# Fitting a nanobody to the helical face of an HPt domain

A helical surface that mixes hydrophobic side chains with charged and polar ones poses an awkward chemical problem: a binder has to cover the greasy parts without burying polar groups that have no partner. Here that surface belongs to an HPt domain-containing protein from Rhodospirillales, and the binder is a 125-residue nanobody. All structures and binding outcomes below are computed, not measured.

Target sequence: MDRDVSAIEAQIQAKLRDSFLASAQERLDLSINAFEEFVAERGEDALDAVARANHDLKGMGDSFGFPSITLIAMRIEEVLKSSPAGEPGPAQGLRECFQLMNSILAEGTDPGVEATAQQLG

Starting nanobody: QVQLQESGGGLVQPGGSLRLSCAASGFTVSDYAMGWFRQAPGKEREFVAASMSRFDIINYADSVKGRFTISTDNAKNTVYLQMNSLNSGDTAVYYCAALAFESLGGGVSPSDFYWGQGTQVTVSS

In silico complex, binder last:
């Protein structure tokens, strides 16, 4: 019985992690789609949607043991505050952040804040 | 000291309802993934429902979707499982469990699971 409980705990942890990853992916997809809508049509409401979804990801990352997600979300927040996000340079920076976050969620494990910080530059 | 105390189990007829409660002490339920699990005689313990209420994330086993509802009262530091349309397949000992959120992101990190003592639910015709 106690041995079976340990195996069940691992299965449950994996199921809960999958639930978190699905929720985080949904917010990342919203952020990506809203950003590309902004690039196409320059709507300020689209940038607000990016900021709201990203704010959730920032809080979720640290809370669920994915500090790299929080670190990337902080970089996204910096770019949105300090740059005209639709210009090619800032837009490229945001797309690189989205790609990196997407890869972390697809792997389902956090590569570590030091490795992530190096990739963000 | 972390403690989980289930209550609300009992004997119920098929089609009936029960509400289970899990009172938590030693931690704040909104900082944890809170879940309900069950173990029928001769079977492995299985997942029923989980709530990560701080982020409004709820998950159910397929066998209970639409019939069971997990909810949280943060003021009482208590998690509930409302069980409707009960059938004989729901007969089991029901356990409340808690897992710290940060345990989800560390790969194969050691489990910080906490379990209650369980409450018996019996559905008899």
């Amino acid at each position: 019985m106690d041995r079976d409980v340990s195996a069940i705990e691992a299965q449950i942890q994996a199921k809960l992690r999958d639930s978190f990853l699905a929720s985080a992916q949904e917010r990342l997809d919203l952020s990506i789609n809203a950003f590309e809508e902004f690039v196409a049509e320059r709507g300020e409401d689209a940038l607000d949607a990016v900021a709201r979804a990203n704010h959730d990801l920032k809080g979720m990352g640290d809370s669920f043991g994915f500090p790299s997600i929080t670190l990337i979300a902080m970089r996204i927040e910096e770019v949105l505050k300090s740059s005209p996000a639709g210009e090619p340079g800032p837009a490229q920076g945001l797309r690189e952040c989205f790609q990196l976050m997407n890869s972390i969620l697809a792997e389902g494990t956090d590569p570590g804040v030091e490795a992530t910080a190096q990739q963000l530059g | 000291q972390v403690q989980l105390q289930e209550s609300g189990g009992g004997l119920v007829q098929p089609g009936g309802s029960l509400r289970l409660s899990c009172a938590a002490s030693g931690f704040t339920v909104s900082d944890y993934a809170m879940g309900w699990f069950r173990q029928a005689p001769g079977k492995e313990r299985e997942f029923v429902a989980a709530s990560m209420s701080r982020f409004d994330i709820i998950n159910y086993a397929d066998s209970v979707k639409g019939r069971f509802t997990i909810s949280t009262d943060n003021a009482k530091n208590t998690v509930y499982l409302q069980m409707n349309s009960l059938n004989s397949g729901d007969t089991a000992v029901y356990y409340c469990a808690a897992l710290a959120f940060e345990s989800l992101g560390g790969g194969v990190s050691p489990s910080d699971f906490y379990w209650g003592q369980g409450t018996q639910v019996t559905v008899s015709s």

Numbering runs sequentially along each chain, not by an antibody scheme. In the starting model, the nanobody's framework rests against target Ile8, Glu9, Ile12 and Lys15, while its CDR2 and CDR3 loops converge on target Phe64. Each round makes substitutions in the reference, meaning the best nanobody so far, and is judged against it.

## Round 1: alanine 33 to aspartate, serine 103 to asparagine, glycine 105 to serine, phenylalanine 113 to methionine

This set is strongly disfavored by the calculation. In the reference, CDR1 Ala33 grazes target Leu16. In CDR3, Ser103 and Gly105 hydrogen-bond through their backbones to target Gln13 and Phe64, respectively, and Phe113 covers target Glu9 and Ile12. The variant cannot be placed reliably on the target, so there are no new contacts to explain the result.

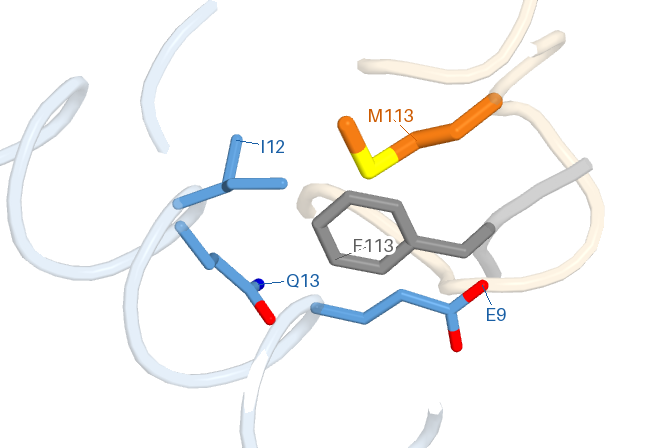
Phenylalanine 113 to methionine, with the old side chain gray, the new one orange, and target Glu9, Ile12 and Gln13 blue. Only one of the repeated predictions is pictured each time, with dashes for its possible hydrogen bonds; the text goes by what most predictions agree on, which may be fewer bonds.

## Round 2: phenylalanine 55 to tryptophan

Tryptophan at this CDR2 position is expected to enhance affinity, and it enters the reference. Like phenylalanine, it lies over target Gly59, Met60, Ser63 and Phe64, and its backbone now hydrogen-bonds to target Arg27. Framework Trp115 loses its packing against target Glu9. A glycine leaves a shallow hollow on a helix, which the broader indole ring plausibly covers better.

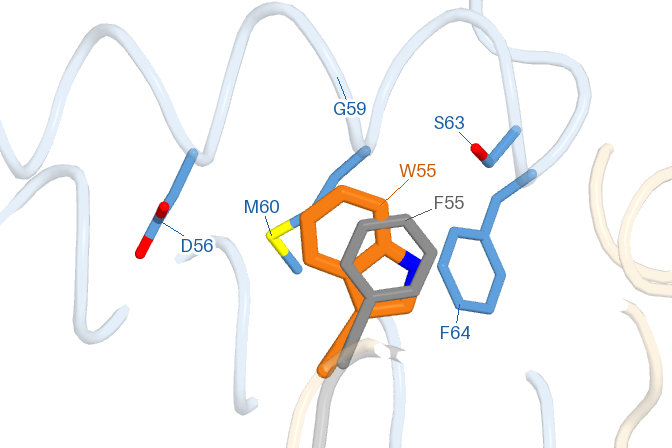
Phenylalanine 55 to tryptophan beside target Gly59, Met60, Ser63 and Phe64.

## Round 3: serine 103 to leucine, glycine 106 to tyrosine

This CDR3 pair leaves predicted affinity about the same and is not kept. Leu103 gives up serine's backbone hydrogen bond to target Gln13. Tyr106, replacing a glycine with no stable contact, makes such a bond itself and touches target Gly65, while binder Val108 settles against Gln13. The loop appears to trade one grip for an equivalent one.

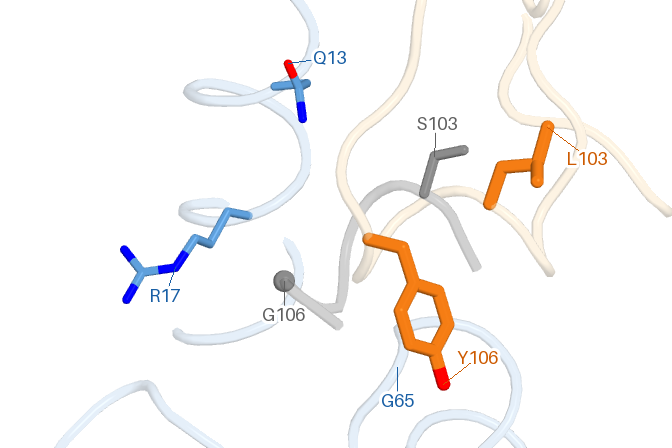
Glycine 106 to tyrosine and serine 103 to leucine, with target Gln13, Arg17 and Gly65.

## Round 4: tryptophan 55 to tyrosine, proline 110 to leucine

The modelled interface deteriorates with this pair, so the reference stands. Binder Tyr55 still packs against target Met60 and Phe64, but replaces packing on Gly59 and Ser63 with hydrogen bonds. In CDR3, Leu110 reaches target Glu9 where proline had no lasting partner. Elsewhere, binder Ser103 loses its bond to target Gln13, and binder Trp115 leaves target Ile12. The added polar contacts may not repay what is lost.

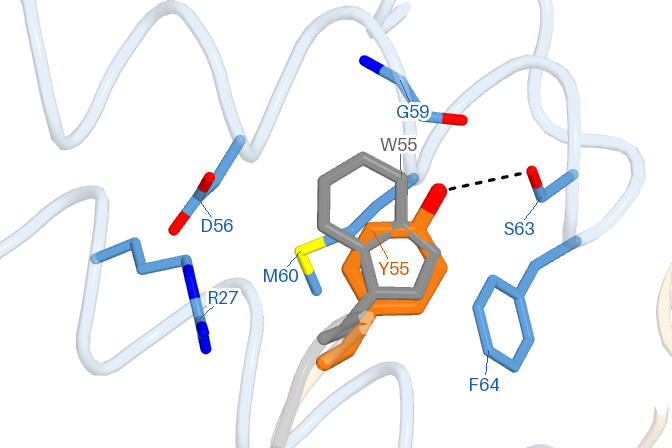
Tryptophan 55 to tyrosine, with target Arg27, Gly59, Met60, Ser63 and Phe64.

## Round 5: valine 108 to phenylalanine

Phenylalanine here is neither favored nor disfavored by the calculation, and valine stays. The ring gives this previously unengaged CDR3 position contact with target Glu9 and Gln13, and binder Trp115 regains its packing on Glu9. Laying a hydrophobic ring over polar side chains may simply earn little.

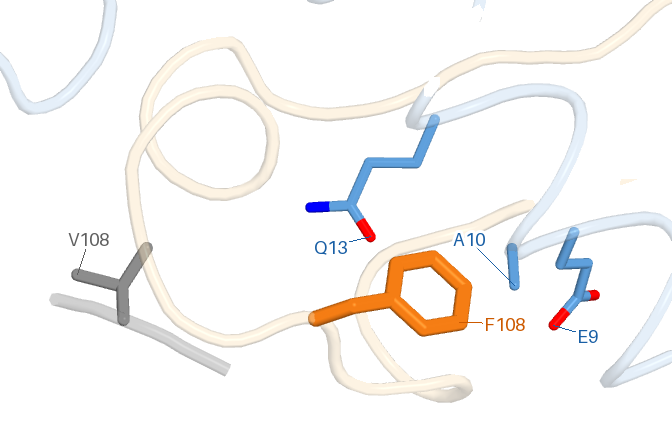
Valine 108 to phenylalanine near target Glu9, Ala10 and Gln13, with the old binder overlaid on the new pose.

## Round 6: tryptophan 55 to phenylalanine, asparagine 59 to alanine

This CDR2 variant is expected to be a weaker binder and is set aside. Phe55 gains a backbone bond to target Ser23 but no longer covers target Ser63 and Phe64. Ala59 touches target Lys15 and cannot make asparagine's hydrogen bond to target Ser19. The nanobody shifts, and its Gly105 loses the backbone link to target Phe64. Round 2 suggests that the smaller ring contributes, though alanine's share is unknown.

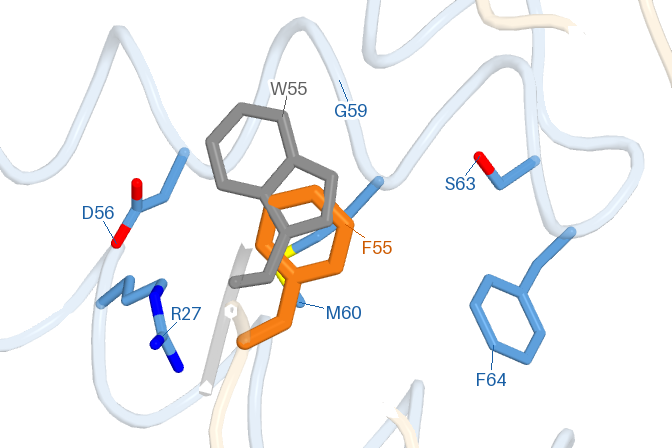
Tryptophan 55 to phenylalanine, with target Arg27, Gly59, Met60 and Phe64.

## Round 7: tryptophan 55 to tyrosine, serine 103 to leucine, proline 110 to leucine, phenylalanine 113 to tyrosine

Together these substitutions are expected to reduce affinity, and none is retained. Binder Tyr55 bonds to the backbone of target Gly59 but loses target Arg27 and Ser63. In CDR3, Leu103 trades target Gln13 for Gly65, Leu110 engages target Glu9, and Tyr113 leaves target Glu9, Ile12 and Gln13 for Val5. The binder moves, its Phe101 coming off target Phe64, so the cost is probably spread across the interface.

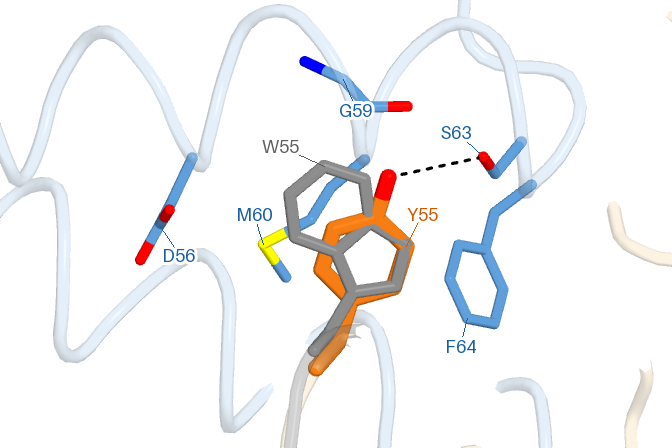
Tryptophan 55 to tyrosine near target Asp56, Gly59, Met60, Ser63 and Phe64.

## Round 8: phenylalanine 101 to methionine, glutamate 102 to lysine

The modelled interface improves, and both CDR3 substitutions are carried forward. Met101 keeps phenylalanine's contact with target Phe64, though not Ser63. Where Glu102 only skims the target, Lys102 hydrogen-bonds to the backbones of target Asp62 and Ser63. Binder Trp55 exchanges its bond to target Arg27 for one to Ser63. Replacing a negative charge with a positive one beside an aspartate is a likely benefit, although the two substitutions are not tested apart.

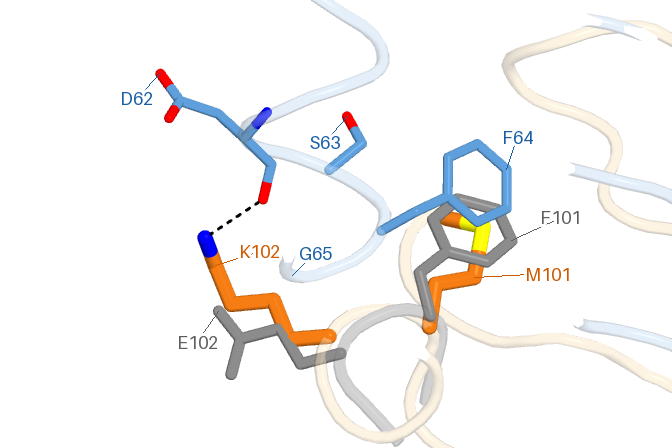
Glutamate 102 to lysine and phenylalanine 101 to methionine, with target Asp62, Ser63 and Phe64.

## Round 9: tryptophan 55 to tyrosine, methionine 101 to phenylalanine, lysine 102 to leucine, phenylalanine 113 to tyrosine

This combination is expected to be a much weaker binder and is dropped. In CDR3, Leu102 loses lysine's bond to target Asp62, Phe101 sits on target Ser63 instead of Phe64, and Tyr113 keeps target Glu9 but not Ile12. CDR2 Tyr55 retains most of tryptophan's contacts and adds bonds to target Arg27 and Gly59, which hints that the CDR3 losses matter more.

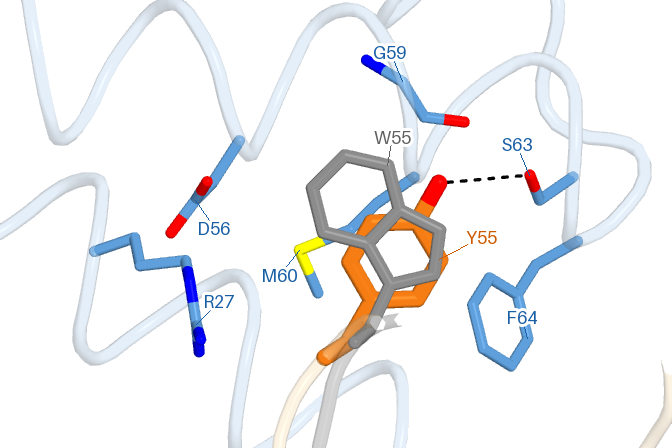
Tryptophan 55 to tyrosine among target Arg27, Asp56, Gly59, Ser63 and Phe64.

## Round 10: leucine 104 to valine, glycine 105 to phenylalanine, proline 110 to asparagine, phenylalanine 113 to proline

The calculation disfavors this reworked CDR3, leaving the reference unchanged. Leu104 spans target Gln13, Leu16, Arg17 and Phe64, whereas the shorter valine reaches only Gln13. Phe105 takes over that surface but lacks glycine's backbone bond to target Phe64. Asn110 finds no stable partner, and Pro113 abandons target Glu9 and Ile12 for Val5. The binder repositions and its Lys102 releases target Asp62, suggesting that loop shape matters as well as coverage.

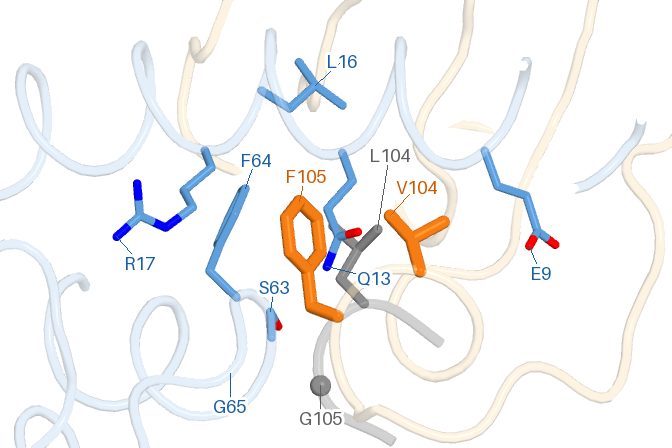
Glycine 105 to phenylalanine and leucine 104 to valine near target Gln13, Leu16, Arg17 and Phe64, with the old binder overlaid on the new pose.

## Round 11: arginine 54 to lysine, glycine 107 to asparagine, valine 108 to phenylalanine, proline 110 to tyrosine

This set is favored by the calculation and becomes the reference. CDR2 Lys54, like arginine, only brushes target Ser63. In CDR3, Asn107 comes just within reach of target Asp110, Phe108 loses valine's contact with target Gln13, and Tyr110 rests on target Met1, where proline grazed Glu9. Binder Met101 adds packing on target Ser63. These mostly peripheral changes do not clearly explain the gain.

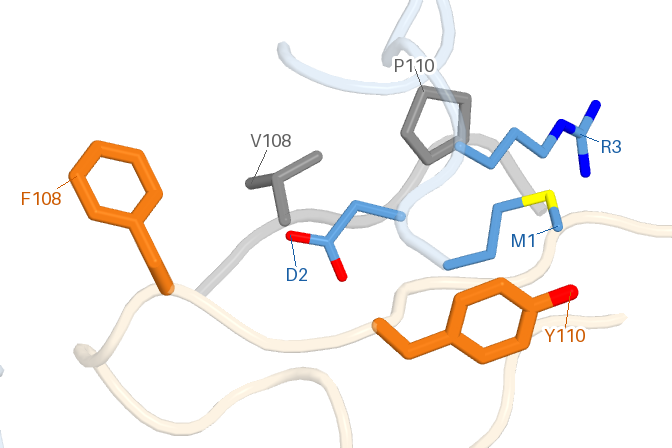
Proline 110 to tyrosine and valine 108 to phenylalanine, with target Met1, Asp2 and Arg3 and the old binder overlaid on the new pose.

## Round 12: serine 103 to alanine

Alanine leaves the modelled interface about as good as before, so serine remains. This CDR3 position loses its backbone hydrogen bond to target Gln13 and keeps only a glancing contact. That bond apparently contributes little.

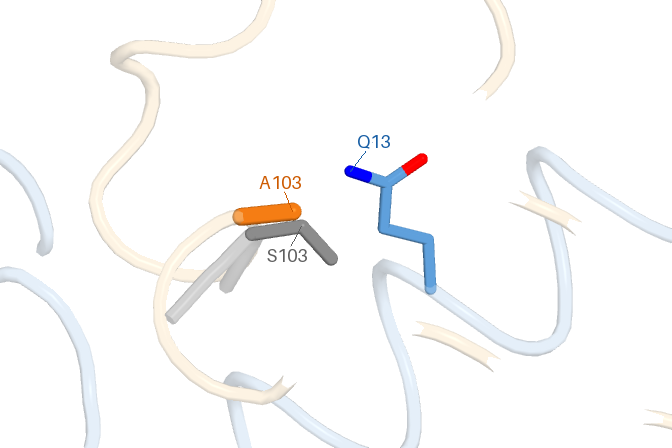
Serine 103 to alanine beside target Gln13.

## Round 13: tyrosine 110 to lysine, aspartate 112 to glutamate

These CDR3 substitutions are expected to reduce affinity and are not adopted. Lys110 loses tyrosine's packing on target Met1 without finding a replacement, and neither acid at binder position 112 holds a contact. The missing ring is the most visible candidate for the decline.

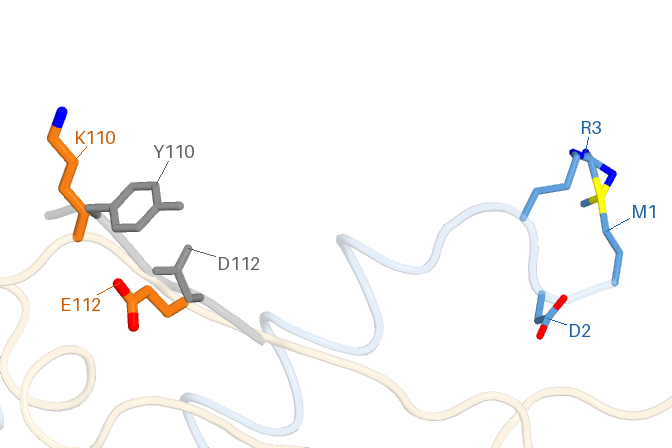
Tyrosine 110 to lysine and aspartate 112 to glutamate, with target Met1, Asp2 and Arg3.

## Round 14: leucine 104 to phenylalanine, aspartate 112 to proline

This CDR3 variant is expected to be a stronger binder and takes over as the reference. Phe104 keeps target Leu16, Arg17 and Phe64 and exchanges Gln13 for Phe20, plausibly fitting the hydrophobic cluster better. Pro112 barely reaches target Glu9, but could help by stiffening the loop or removing a negative charge near it. Binder Ala50 gains contact with target Leu16, and binder Gly105 a backbone bond to target Asp110, while binder Ser103 loses its bond to target Gln13.

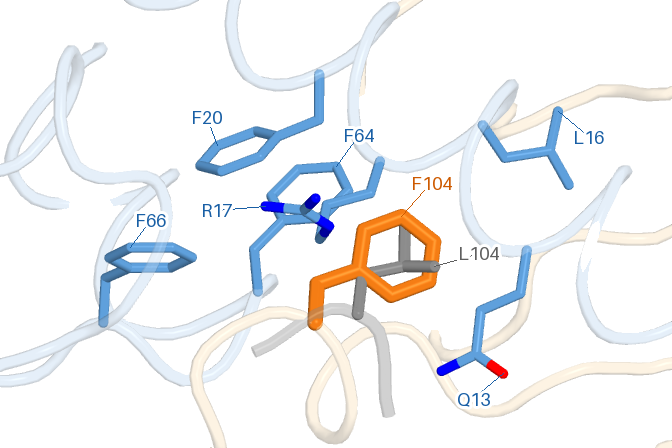
Leucine 104 to phenylalanine among target Leu16, Arg17, Phe20, Phe64 and Phe66.

## Round 15: methionine 52 to phenylalanine, asparagine 59 to aspartate

The modelled interface deteriorates sharply, and this CDR2 pair is discarded. Met52 bridges target Leu16 and Phe64, whereas Phe52 lies on Ser63 and Phe64. Asp59 preserves asparagine's contacts with target Lys15 and Ser19 but also loses Leu16, as does binder Ala50 when the nanobody shifts. Losing this cover around target Leu16 is a likely cause.

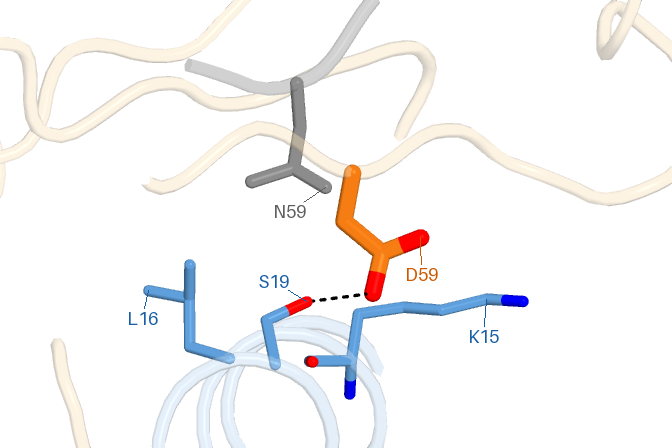
Asparagine 59 to aspartate, with target Lys15, Leu16 and Ser19.

## Round 16: isoleucine 57 to leucine, tyrosine 110 to arginine

This pair is expected to reduce affinity greatly, so the reference holds. CDR2 Leu57 keeps target Ser19 but turns from Ser23 toward Phe20 and Phe64. CDR3 Tyr110, which in the current reference hydrogen-bonds to target Glu9, gives way to an arginine bonded to target Ser6. The binder moves, and its Met52 loses both target Leu16 and Phe64. Even a change in branching may disturb neighbors, though arginine could equally be responsible.

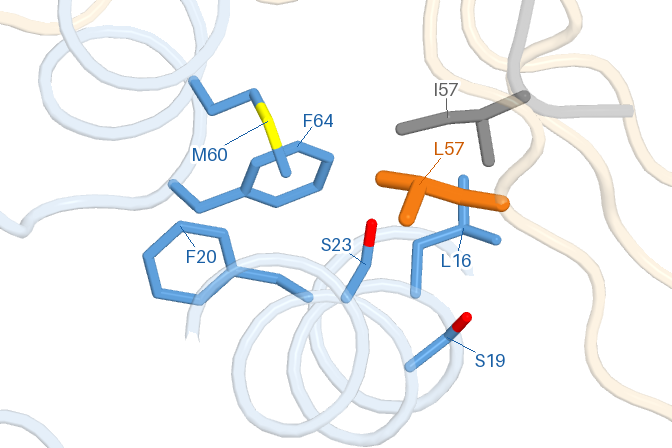
Isoleucine 57 to leucine near target Ser19, Phe20, Ser23 and Phe64.

## Round 17: glycine 106 to tryptophan, proline 112 to alanine

The calculation strongly disfavors these CDR3 substitutions, and neither is kept. Trp106 merely swaps a faint contact with target Thr109 for one with Gly65, and Ala112 loses proline's light touch on target Glu9. Yet the nanobody shifts, separating its Phe47 from target Ile12 and its Ala50 from target Leu16. Glycine and proline both influence backbone shape, so the effect may be conformational.

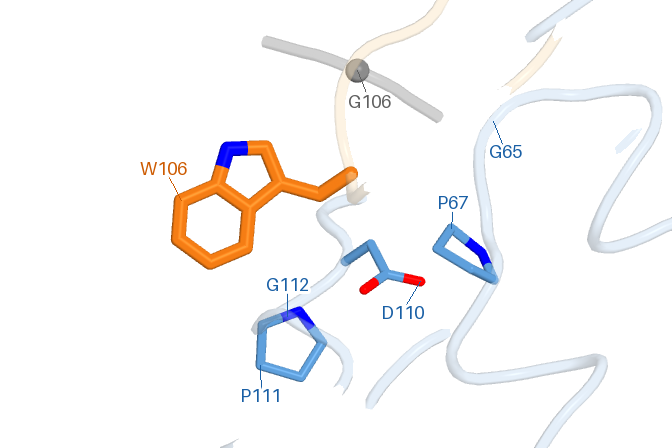
Glycine 106 to tryptophan, with target Gly65, Pro67 and Asp110.

## Round 18: methionine 52 to valine, tyrosine 110 to leucine

A weaker binder is expected from this pair, which is not retained. CDR2 Val52 reaches target Leu16 but no longer Phe64. CDR3 Leu110 exchanges the hydrogen bond to target Glu9 for packing on Ile12, Gln13 and Leu16. In the altered pose, binder Lys102 loses its hydrogen bond and salt bridge to target Asp62. The new packing apparently fails to offset these losses.

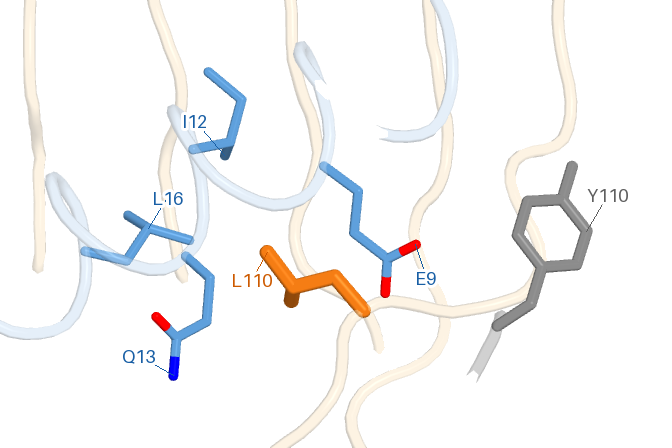
Tyrosine 110 to leucine near target Glu9, Ile12, Gln13 and Leu16, with the old binder overlaid on the new pose.

## The resulting design

The best design is the reference from round 14, which combines the substitutions of rounds 2, 8, 11 and 14. It is expected to be a much stronger binder than the starting nanobody, and its interface is predicted with confidence.

Final nanobody: QVQLQESGGGLVQPGGSLRLSCAASGFTVSDYAMGWFRQAPGKEREFVAASMSKWDIINYADSVKGRFTISTDNAKNTVYLQMNSLNSGDTAVYYCAALAMKSFGGNFSYSPFYWGQGTQVTVSS

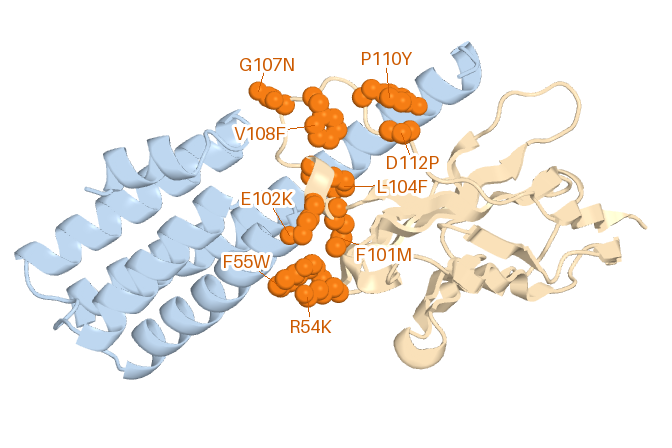
The whole final complex, with the target pale blue, the binder pale orange, and side chains that differ from the start as orange spheres.

## What this target wants from a binder

The predictions favor hydrophobic cover around target Leu16, Phe20 and Phe64, supplied by a long, flexible Met52 and an aromatic Phe104, with Ala50, Ile57 and Met101 alongside. Binder Trp55 spreads over target Gly59 to Phe64 and is the only gain shown by a lone substitution. The binder's Phe37, Phe47, Phe113 and Trp115 provide aromatic packing along the target's first helix, around Glu9 and Ile12.

At the polar rim, the models favor binder Lys102 against target Asp62, binder Asn59 against target Ser19, and binder Tyr110 and Trp115 bonded to target Glu9. They also favor a CDR3 that keeps Gly105, Gly106 and Pro112, while positions 103 and 108 appear tolerant.

The calculation disfavors variants with a smaller ring at binder position 55, or with replacements for Met52, Lys102, Tyr110 or Phe113, although that evidence comes mostly from combined substitutions. Above all, it disfavors picking up new contacts at the price of moving the nanobody off those it already has.